Designing a minibinder against Ribonuclease HII

The target is Ribonuclease HII from Campylobacter hominis, an enzyme that cleaves RNA in RNA–DNA hybrids. Its sequence is: MKICGIDEAGRGPLAGPLHIAGCILNKQIEGLKDSKKLSEKRREILYEEIIKNSTYKIVKFSAAQIDKFGLSKCLKLGLNELVDFFAPFEVKIIFDGNSKFGAEGFETMVKADDKIKEVSAASILAKVSRDRVMRNFDIKFPFYDFAKNKGYGSKAHIEAIQKYGYCEIHRKSFHLKHLQGILEF

The starting binder, a helical protein of 90 residues, is: PPRFTRAEIEEVLAAAERSRRKVARAGRVTRDARSIQQNLLRISARALARFDDPDGEVARELRDVAYEMIRDLGPDDEVARRVRRALERM

Folding the sequences together gives this model.
Amino acid sequence: MKICGIDEAGRGPLAGPLHIAGCILNKQIEGLKDSKKLSEKRREILYEEIIKNSTYKIVKFSAAQIDKFGLSKCLKLGLNELVDFFAPFEVKIIFDGNSKFGAEGFETMVKADDKIKEVSAASILAKVSRDRVMRNFDIKFPFYDFAKNKGYGSKAHIEAIQKYGYCEIHRKSFHLKHLQGILEF
Amino acid sequence: PPRFTRAEIEEVLAAAERSRRKVARAGRVTRDARSIQQNLLRISARALARFDDPDGEVARELRDVAYEMIRDLGPDDEVARRVRRALERM
Repeated sequence: MKICGIDEAGRGPLAGPLHIAGCILNKQIEGLKDSKKLSEKRREILYEEIIKNSTYKIVKFSAAQIDKFGLSKCLKLGLNELVDFFAPFEVKIIFDGNSKFGAEGFETMVKADDKIKEVSAASILAKVSRDRVMRNFDIKFPFYDFAKNKGYGSKAHIEAIQKYGYCEIHRKSFHLKHLQGILEF
Repeated sequence: PPRFTRAEIEEVLAAAERSRRKVARAGRVTRDARSIQQNLLRISARALARFDDPDGEVARELRDVAYEMIRDLGPDDEVARRVRRALERM
């Protein structure tokens, strides 16, 4: 039975979208082993190989959607959408992690992206597609260094929020009581 | 709240001018341009409130560009209205 791997990128960041990817490999793809050790450039190359040689889907939730629904609900909705998309392929579905977020129709496996090539491919799809979005947001909102931090809450990113305030893609629901009033003039 | 240096005011001014040039070339304020200008307008107001030389040339230039962005966004834009009030109190 073929495997569909699912993984997400962007649960932890203070800004930007959540991406959840599902992937069935149609051909053998070299280099999926140890993909976490790859440079950003090599992950981009592997991403292009995966999209050419797989059946895949990427579900995305904006920062505004995360603020509206909550992160767990977005994960539930995205997992359900992927299960529905892959149901016709009669595959075993494995999601990287230890929680189903209330969705059903798949198995969970901790560190599945290290163990299962299809999950490793999904991890690359989620991360690279999200990283590309964050690089574009760096152009639109240049004072937060999104090209480097990818929206994660480094000290420098938090300092930028304190100095410049939130921008449109910040997840305002994520925090940040000590930042109340930052958006006031 | 953190203070702004002259160099930081100049960076904000440059970003605002770039955004205005893109709007001028497009001939309209697109949805993306609106979001970008709203962000720059909020930053501009914060910077002007936290700069040590509010009557200096760079501060006046940033205020002028901010008023142009307010005009471009239009009277129905909530960010433009709020920033206009903030600038008028300075």

The site lies mostly on target loops and combines aromatic residues (F141, F143, Y144, Y164, F185) with charged ones (K140, K163, E168). All structures and outcomes here are computed, reflecting predicted interface quality without experimental support.

Each variant is made from, and compared with, the template, meaning the best design so far. Substitutions are always in the binder, and residues numbered above 90 belong to the target.

1. Q: Binder P2 touches target Q162 and K163, F4 touches K163 and Y164, N39 hydrogen-bonds to Y144, and R46 bonds to the target backbone. What do P2D, F4Q, N39M and R46P do? A: The variant is predicted to bind far more weakly and has no reliable placement. Proline may disrupt helix 2, though the other substitutions could share the blame.

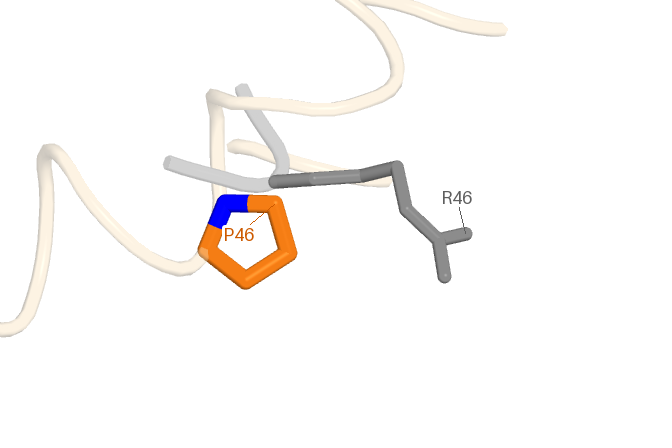
R46P is shown with the old binder overlaid on the new pose, the old side chain gray and the new orange; target residues, otherwise blue, are too distant to draw. In every panel, a dashed line is a polar contact in that particular model; only those that persist from model to model count as bonds in the text.

2. Q: Binder D32 and I36 contact target K140, S35 hydrogen-bonds to E168, and L40 grazes F143. How do D32Q, S35K, I36Y and L40W fare? A: They are far inferior by the score, leaving the binding mode uncertain. Removing the charge that pairs with K140 and crowding helix 2 with large rings are plausible causes.

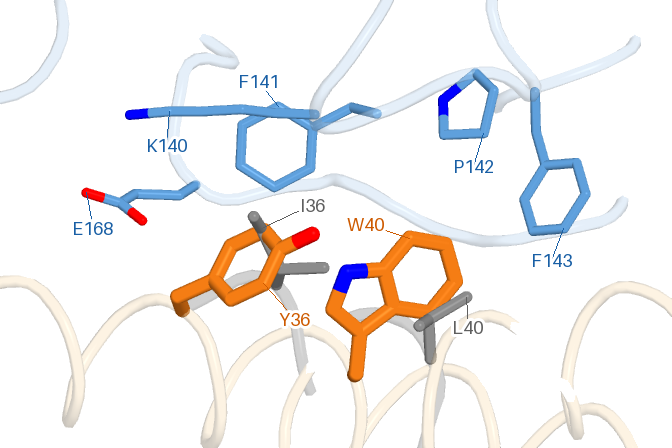
I36Y and L40W appear with target K140, F141, F143 and E168.

3. Q: Binder V12 and I43 rest against target F143, S35 bonds to E168, and R46 lies on Y164. What follows from V12F, S35H, I43R and R46V? A: The set is predicted to be very harmful. No convincing complex emerges, perhaps because I43R puts charge against aromatic rings while R46V removes hydrogen bonds to the backbone.

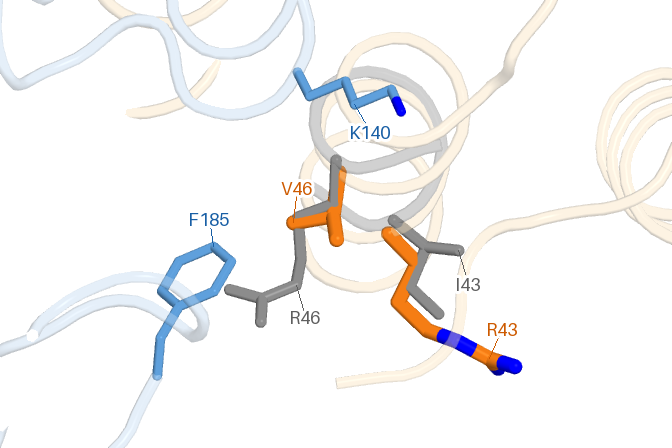
R46V and I43R are overlaid on the new pose, with target K140 and F185.

4. Q: Binder P1 has no lasting contact, and E11 only brushes target F143. What do P1G and E11R change? A: They are predicted to be harmless, but bring no gain and are not kept. R11 lies on F143 and bonds to the P142 backbone. Other contacts also form, but R46 loses backbone bonds to Q162 and I182, so gains and losses may cancel.

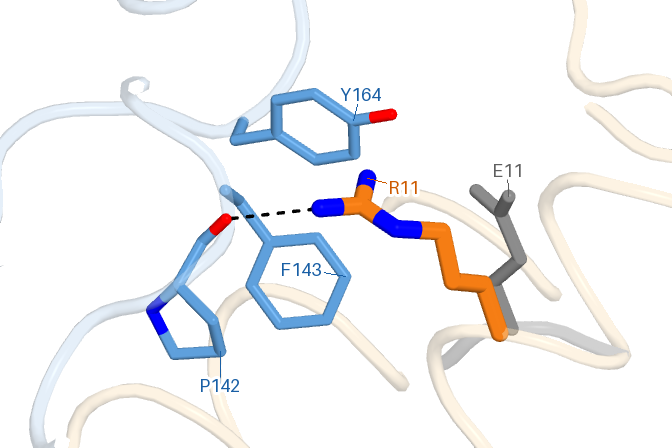
E11R appears with target P142, F143 and Y164.

5. Q: Binder F4 and R46 touch target Y164, N39 sits against F141 and C167, and R42 meets F185. How do F4E, N39E, R42G and R46A fare? A: Predicted binding is much weaker, with no dependable pose. The new acids probably suit these aromatic surroundings poorly, and alanine cannot supply arginine's hydrogen bonds.

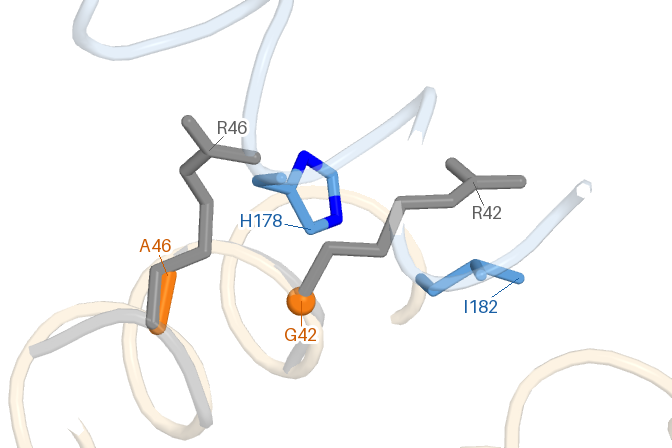
R46A and R42G are overlaid on the new pose, with target H178 and I182.

6. Q: Binder E8 forms a salt bridge with target K163, E11 skims F143, and D64 and V65 in helix 3 lack stable contacts. What do E8D, E11R, D64R and V65A do? A: This variant is superior by the score and becomes the template. D8 keeps the bridge, while R11 lies on F143 and bonds to Y164 and the P142 backbone. Arginine's reach may help, but E11R brings no gain in variant 4, so its companions probably matter.

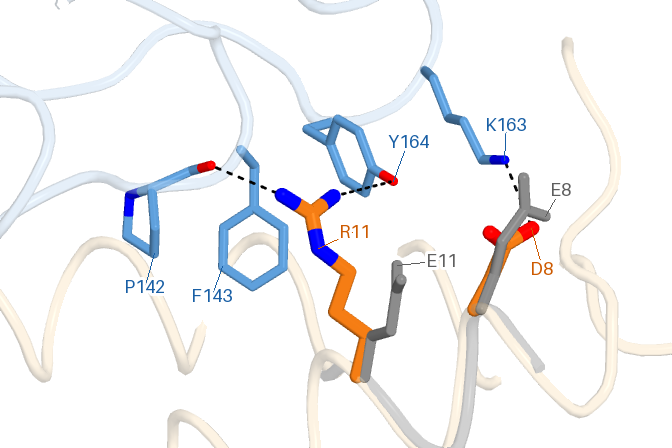
E8D and E11R appear with target P142, F143, K163 and Y164.

7. Q: In helix 1, binder I9 has no regular target partner and A15 touches F143. What follows from I9A and A15V? A: The variant is level by the score, and the template stays. V15 reaches P142 as well as F143, suggesting room for a slightly larger side chain without an evident reward.

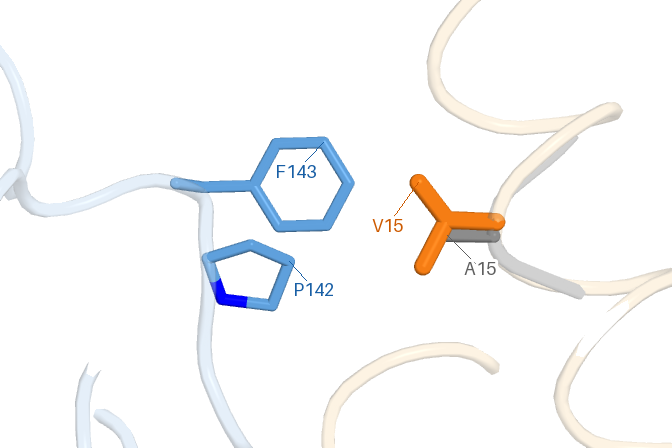
A15V appears with target P142 and F143.

8. Q: Binder I36 leans on target K140, while neighboring Q37 has no lasting contact. How do I36T and Q37Y fare? A: The variant is predicted to bind more tightly, and both substitutions carry forward. T36 hydrogen-bonds to the K140 backbone and S35 gains contact with F141. The new bond may contribute, although Y37, despite finding no stable partner, could act indirectly.

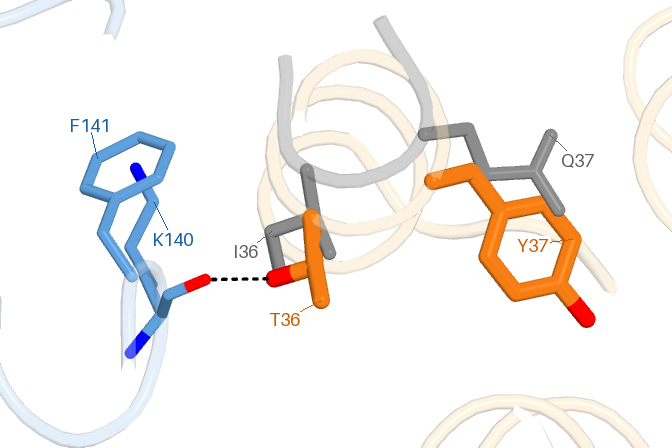
I36T and Q37Y appear with target K140 and F141.

9. Q: Binder F4 touches target K163 and Y164, S35 bonds to E168, R46 bonds to the I182 and E184 backbone, and R82 pairs with E184. What do F4W, S35N, R46N and R82H do? A: They are far inferior by the score. W4 keeps the same partners, N35 touches K140 and F141, N46 bonds to the L183 backbone, and H82 rests on F185. Losing the polar links to E168 and E184 may explain the drop.

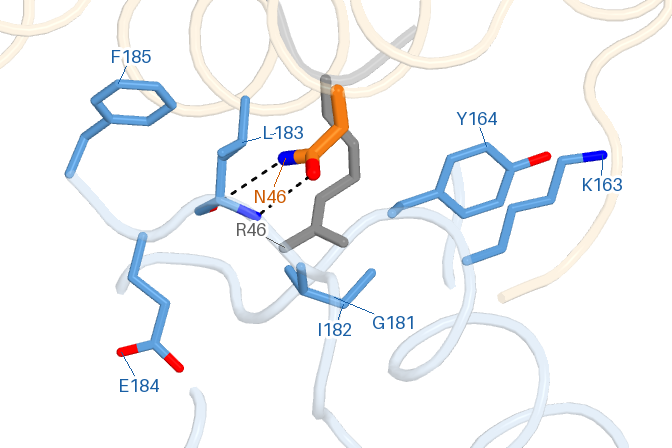
R46N appears with target Y164, I182, L183 and E184.

10. Q: Binder P1 lacks a stable partner, D8 pairs with target K163, A15 touches F143, and N39 touches F141. What follows from P1M, D8E, A15V and N39H? A: The variant is predicted to bind more weakly. H39 adds contacts with P142 and Y144, but R11 loses its Y164 bond and D32 its packing against K140. Since E8 and V15 keep their partners, the larger histidine may be shifting the interface.

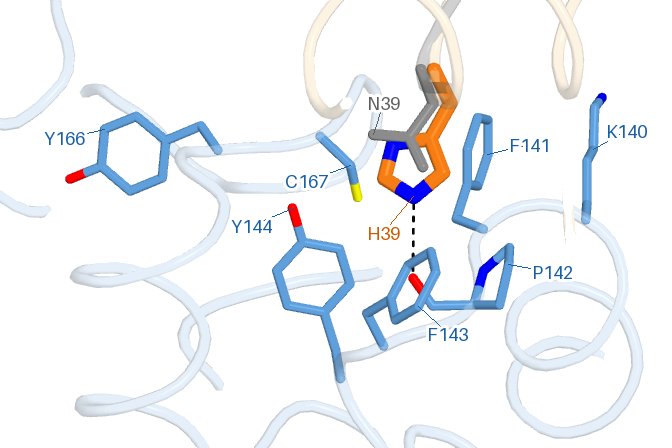
N39H appears with target F141, P142 and Y144.

11. Q: Binder R11 and R46 both contact target Y164, while R42 and V83 touch F185. How do R11I, R42I, R46S and V83I fare? A: They are predicted to be very harmful, and the binder cannot be placed reliably. Removing three arginines plausibly costs too much long-reaching hydrogen bonding and packing.

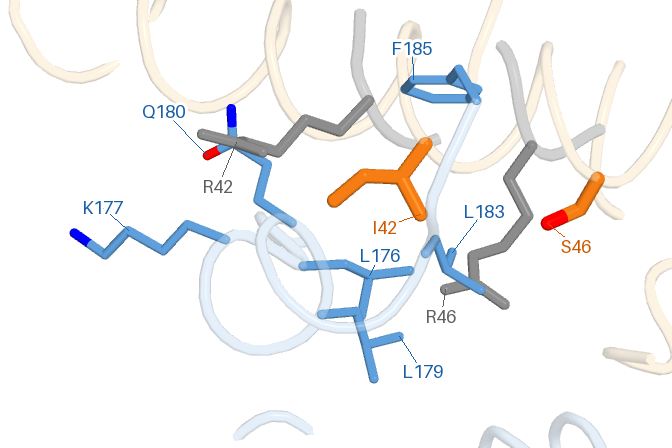
R42I and R46S are overlaid on the new pose, with target L179, L183 and F185.

12. Q: Binder D8 pairs with target K163, R11 bonds to Y164, S35 bonds to E168, and A45 touches F185. What do D8W, R11I, S35A and A45V do? A: Predicted binding is far weaker, with no trustworthy arrangement. The replacements cannot reproduce those polar links, which may help orient the binder.

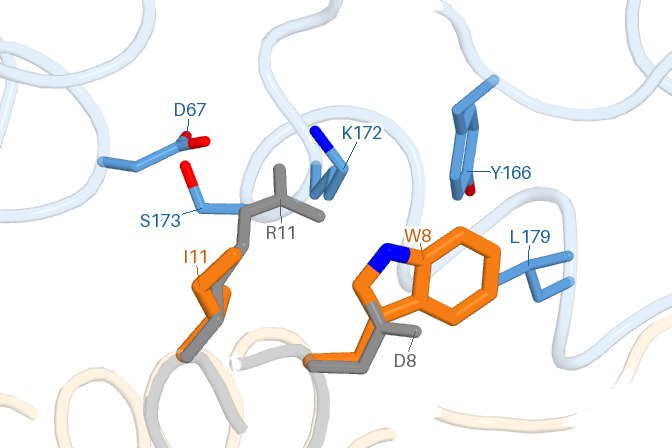
R11I and D8W are overlaid on the new pose, with target Y166, K172 and S173.

13. Q: Binder A15 touches target F143, T36 bonds to the K140 backbone, and A33 and A47 lack stable contacts. What follows from A15V, A33P, T36I and A47V? A: The variant is far inferior by the score, and its pose is unresolved. V15 and I36 are tolerated in earlier designs, so suspicion falls on proline distorting helix 2, or on crowding by V47.

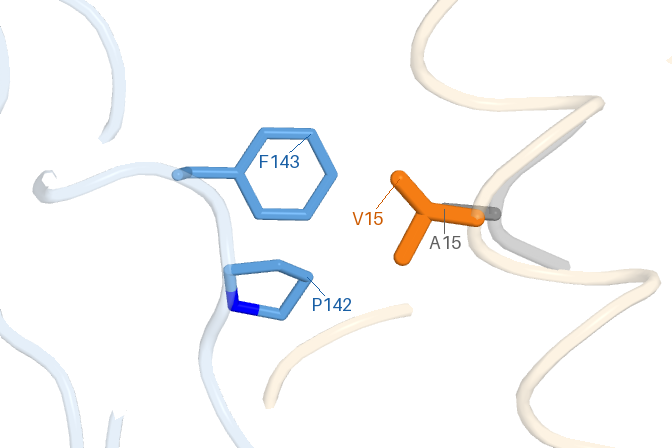
A15V is drawn beside target P142 and F143.

14. Q: Binder T36 bonds to the target's K140 backbone, R42 rests on F185, and I9 and R71 have no regular partners. How do I9M, T36I, R42G and R71D fare? A: They are predicted to be helpful and form the new template. I36 leans on K140 again and G42 hardly reaches F185, while R31 gains a salt bridge with E168 and R11 regains its P142 backbone bond. These indirect gains may explain the result, but no single substitution can be credited.

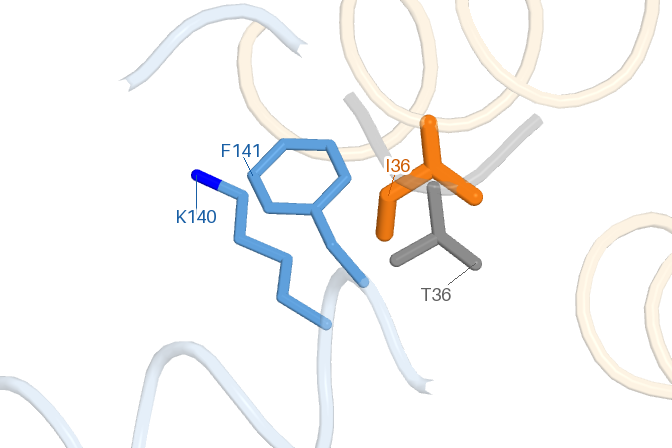
T36I appears with target K140 and F141.

15. Q: Binder A15 touches target F143, R31 pairs with E168, N39 bonds to Y144, and R82 touches F185. What do A15V, R31T, N39M and R82I do? A: The variant is predicted to bind more weakly. M39 fits against F141, F143 and C167 without the Y144 bond, T31 loses E168, and I82 moves to Q180 and L183. Added nonpolar contact apparently fails to repay the lost polar links.

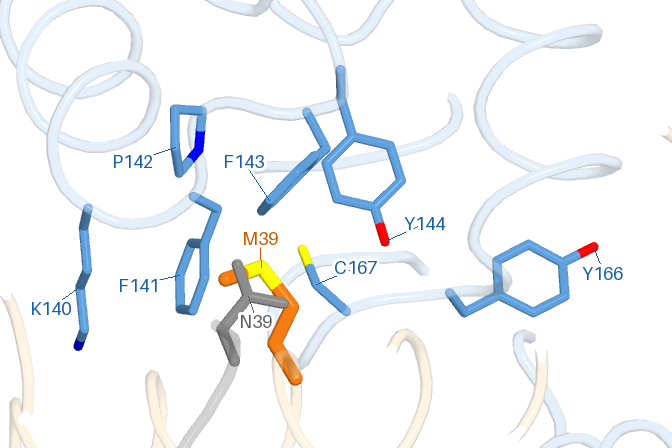
N39M appears with target F141, F143, Y144 and C167.

16. Q: Binder P2 touches target K163, D32 pairs with K140, N39 bonds to Y144, and V83 touches F185. What follows from P2H, D32N, N39F and V83F? A: They are far inferior by the score. H2 and F39 touch more of the target, and F83 keeps F185. However, F39 cannot hydrogen-bond to Y144, N32 reduces a salt bridge to a hydrogen bond, and R31 loses E168, losses that probably outweigh the extra packing.

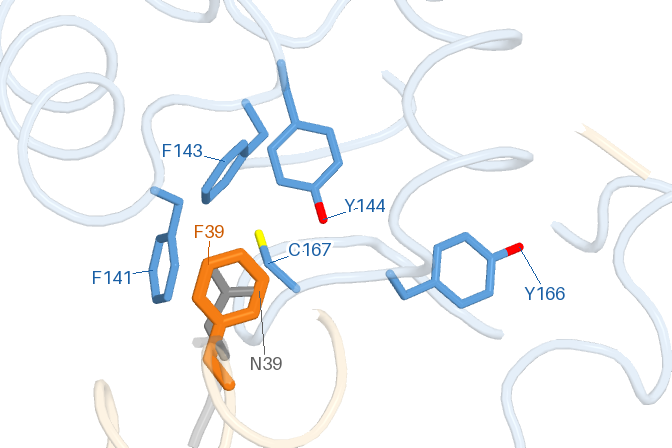
N39F appears with target F141, F143, Y144 and C167.

17. Q: Binder P2 touches target K163, while R46 lies against Y164 and F185 and bonds to the Y164 backbone. How do P2S and R46Y fare? A: The pair is predicted to be very harmful, yielding no credible pose. A rigid tyrosine probably cannot mimic arginine's flexible reach to the backbone, though P2S may contribute.

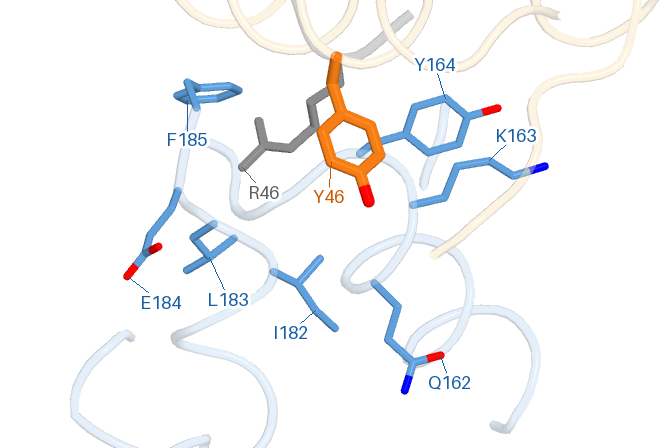
R46Y appears with target K163, Y164 and F185.

18. Q: Binder D32 pairs with target K140, while N39 touches F141 and C167 and bonds to Y144. What do D32W and N39K do? A: Predicted binding is much weaker, and the docking is uncertain. Removing the partner of K140 while placing positive charge among nearby aromatic rings is a likely cause.

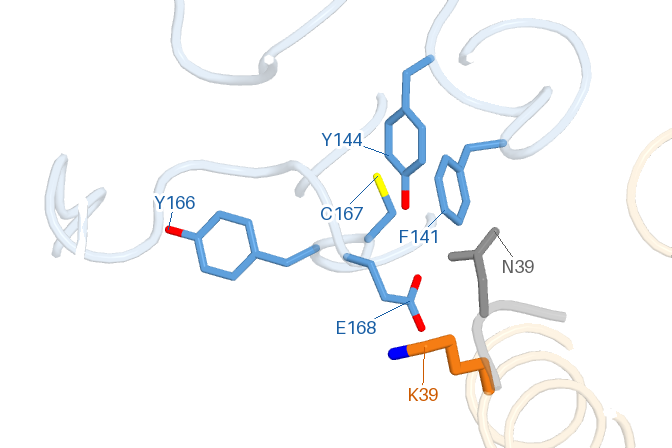
N39K appears with target F141, Y144 and C167.

The best design is variant 14, far superior to the start by the score and with a confidently predicted interface. It carries E8D, I9M, E11R, Q37Y, R42G, D64R, V65A and R71D, giving: PPRFTRADMERVLAAAERSRRKVARAGRVTRDARSIYQNLLGISARALARFDDPDGEVARELRRAAYEMIDDLGPDDEVARRVRRALERM

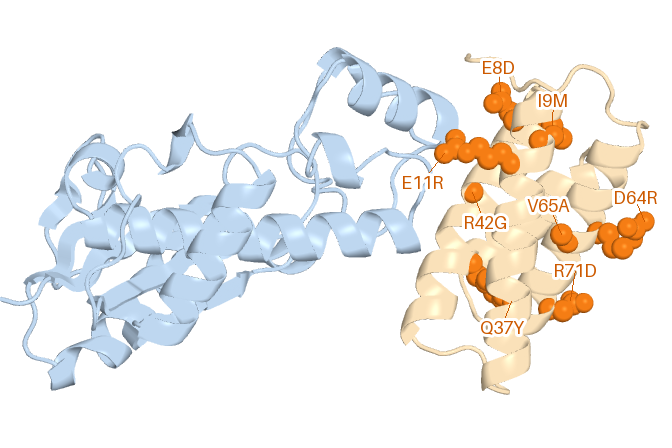
The final complex shows the target in pale blue, the binder in pale orange, and side chains that differ from the start as orange spheres.

The predictions favor nonpolar binder side chains against the target's rings: V12, A15, L40 and I43 on F143, F4 and I43 on Y164, and A45 and V83 on F185. Around these they favor complementary charges, with binder D8 facing K163, D32 facing K140 and R31 facing E168. Compact hydrogen-bonding residues suit positions 35 and 39, where serine meets E168 and asparagine meets Y144. Arginines at 11 and 46 combine packing on rings with bonds to the target backbone, while position 36 accepts isoleucine or threonine.

Every variant replacing binder D32, S35, N39 or R46 is predicted to bind more weakly, although none of these substitutions is tested alone. The predictions thus favor keeping those residues, avoiding proline in helix 2, and not trading well-placed polar links for bulk.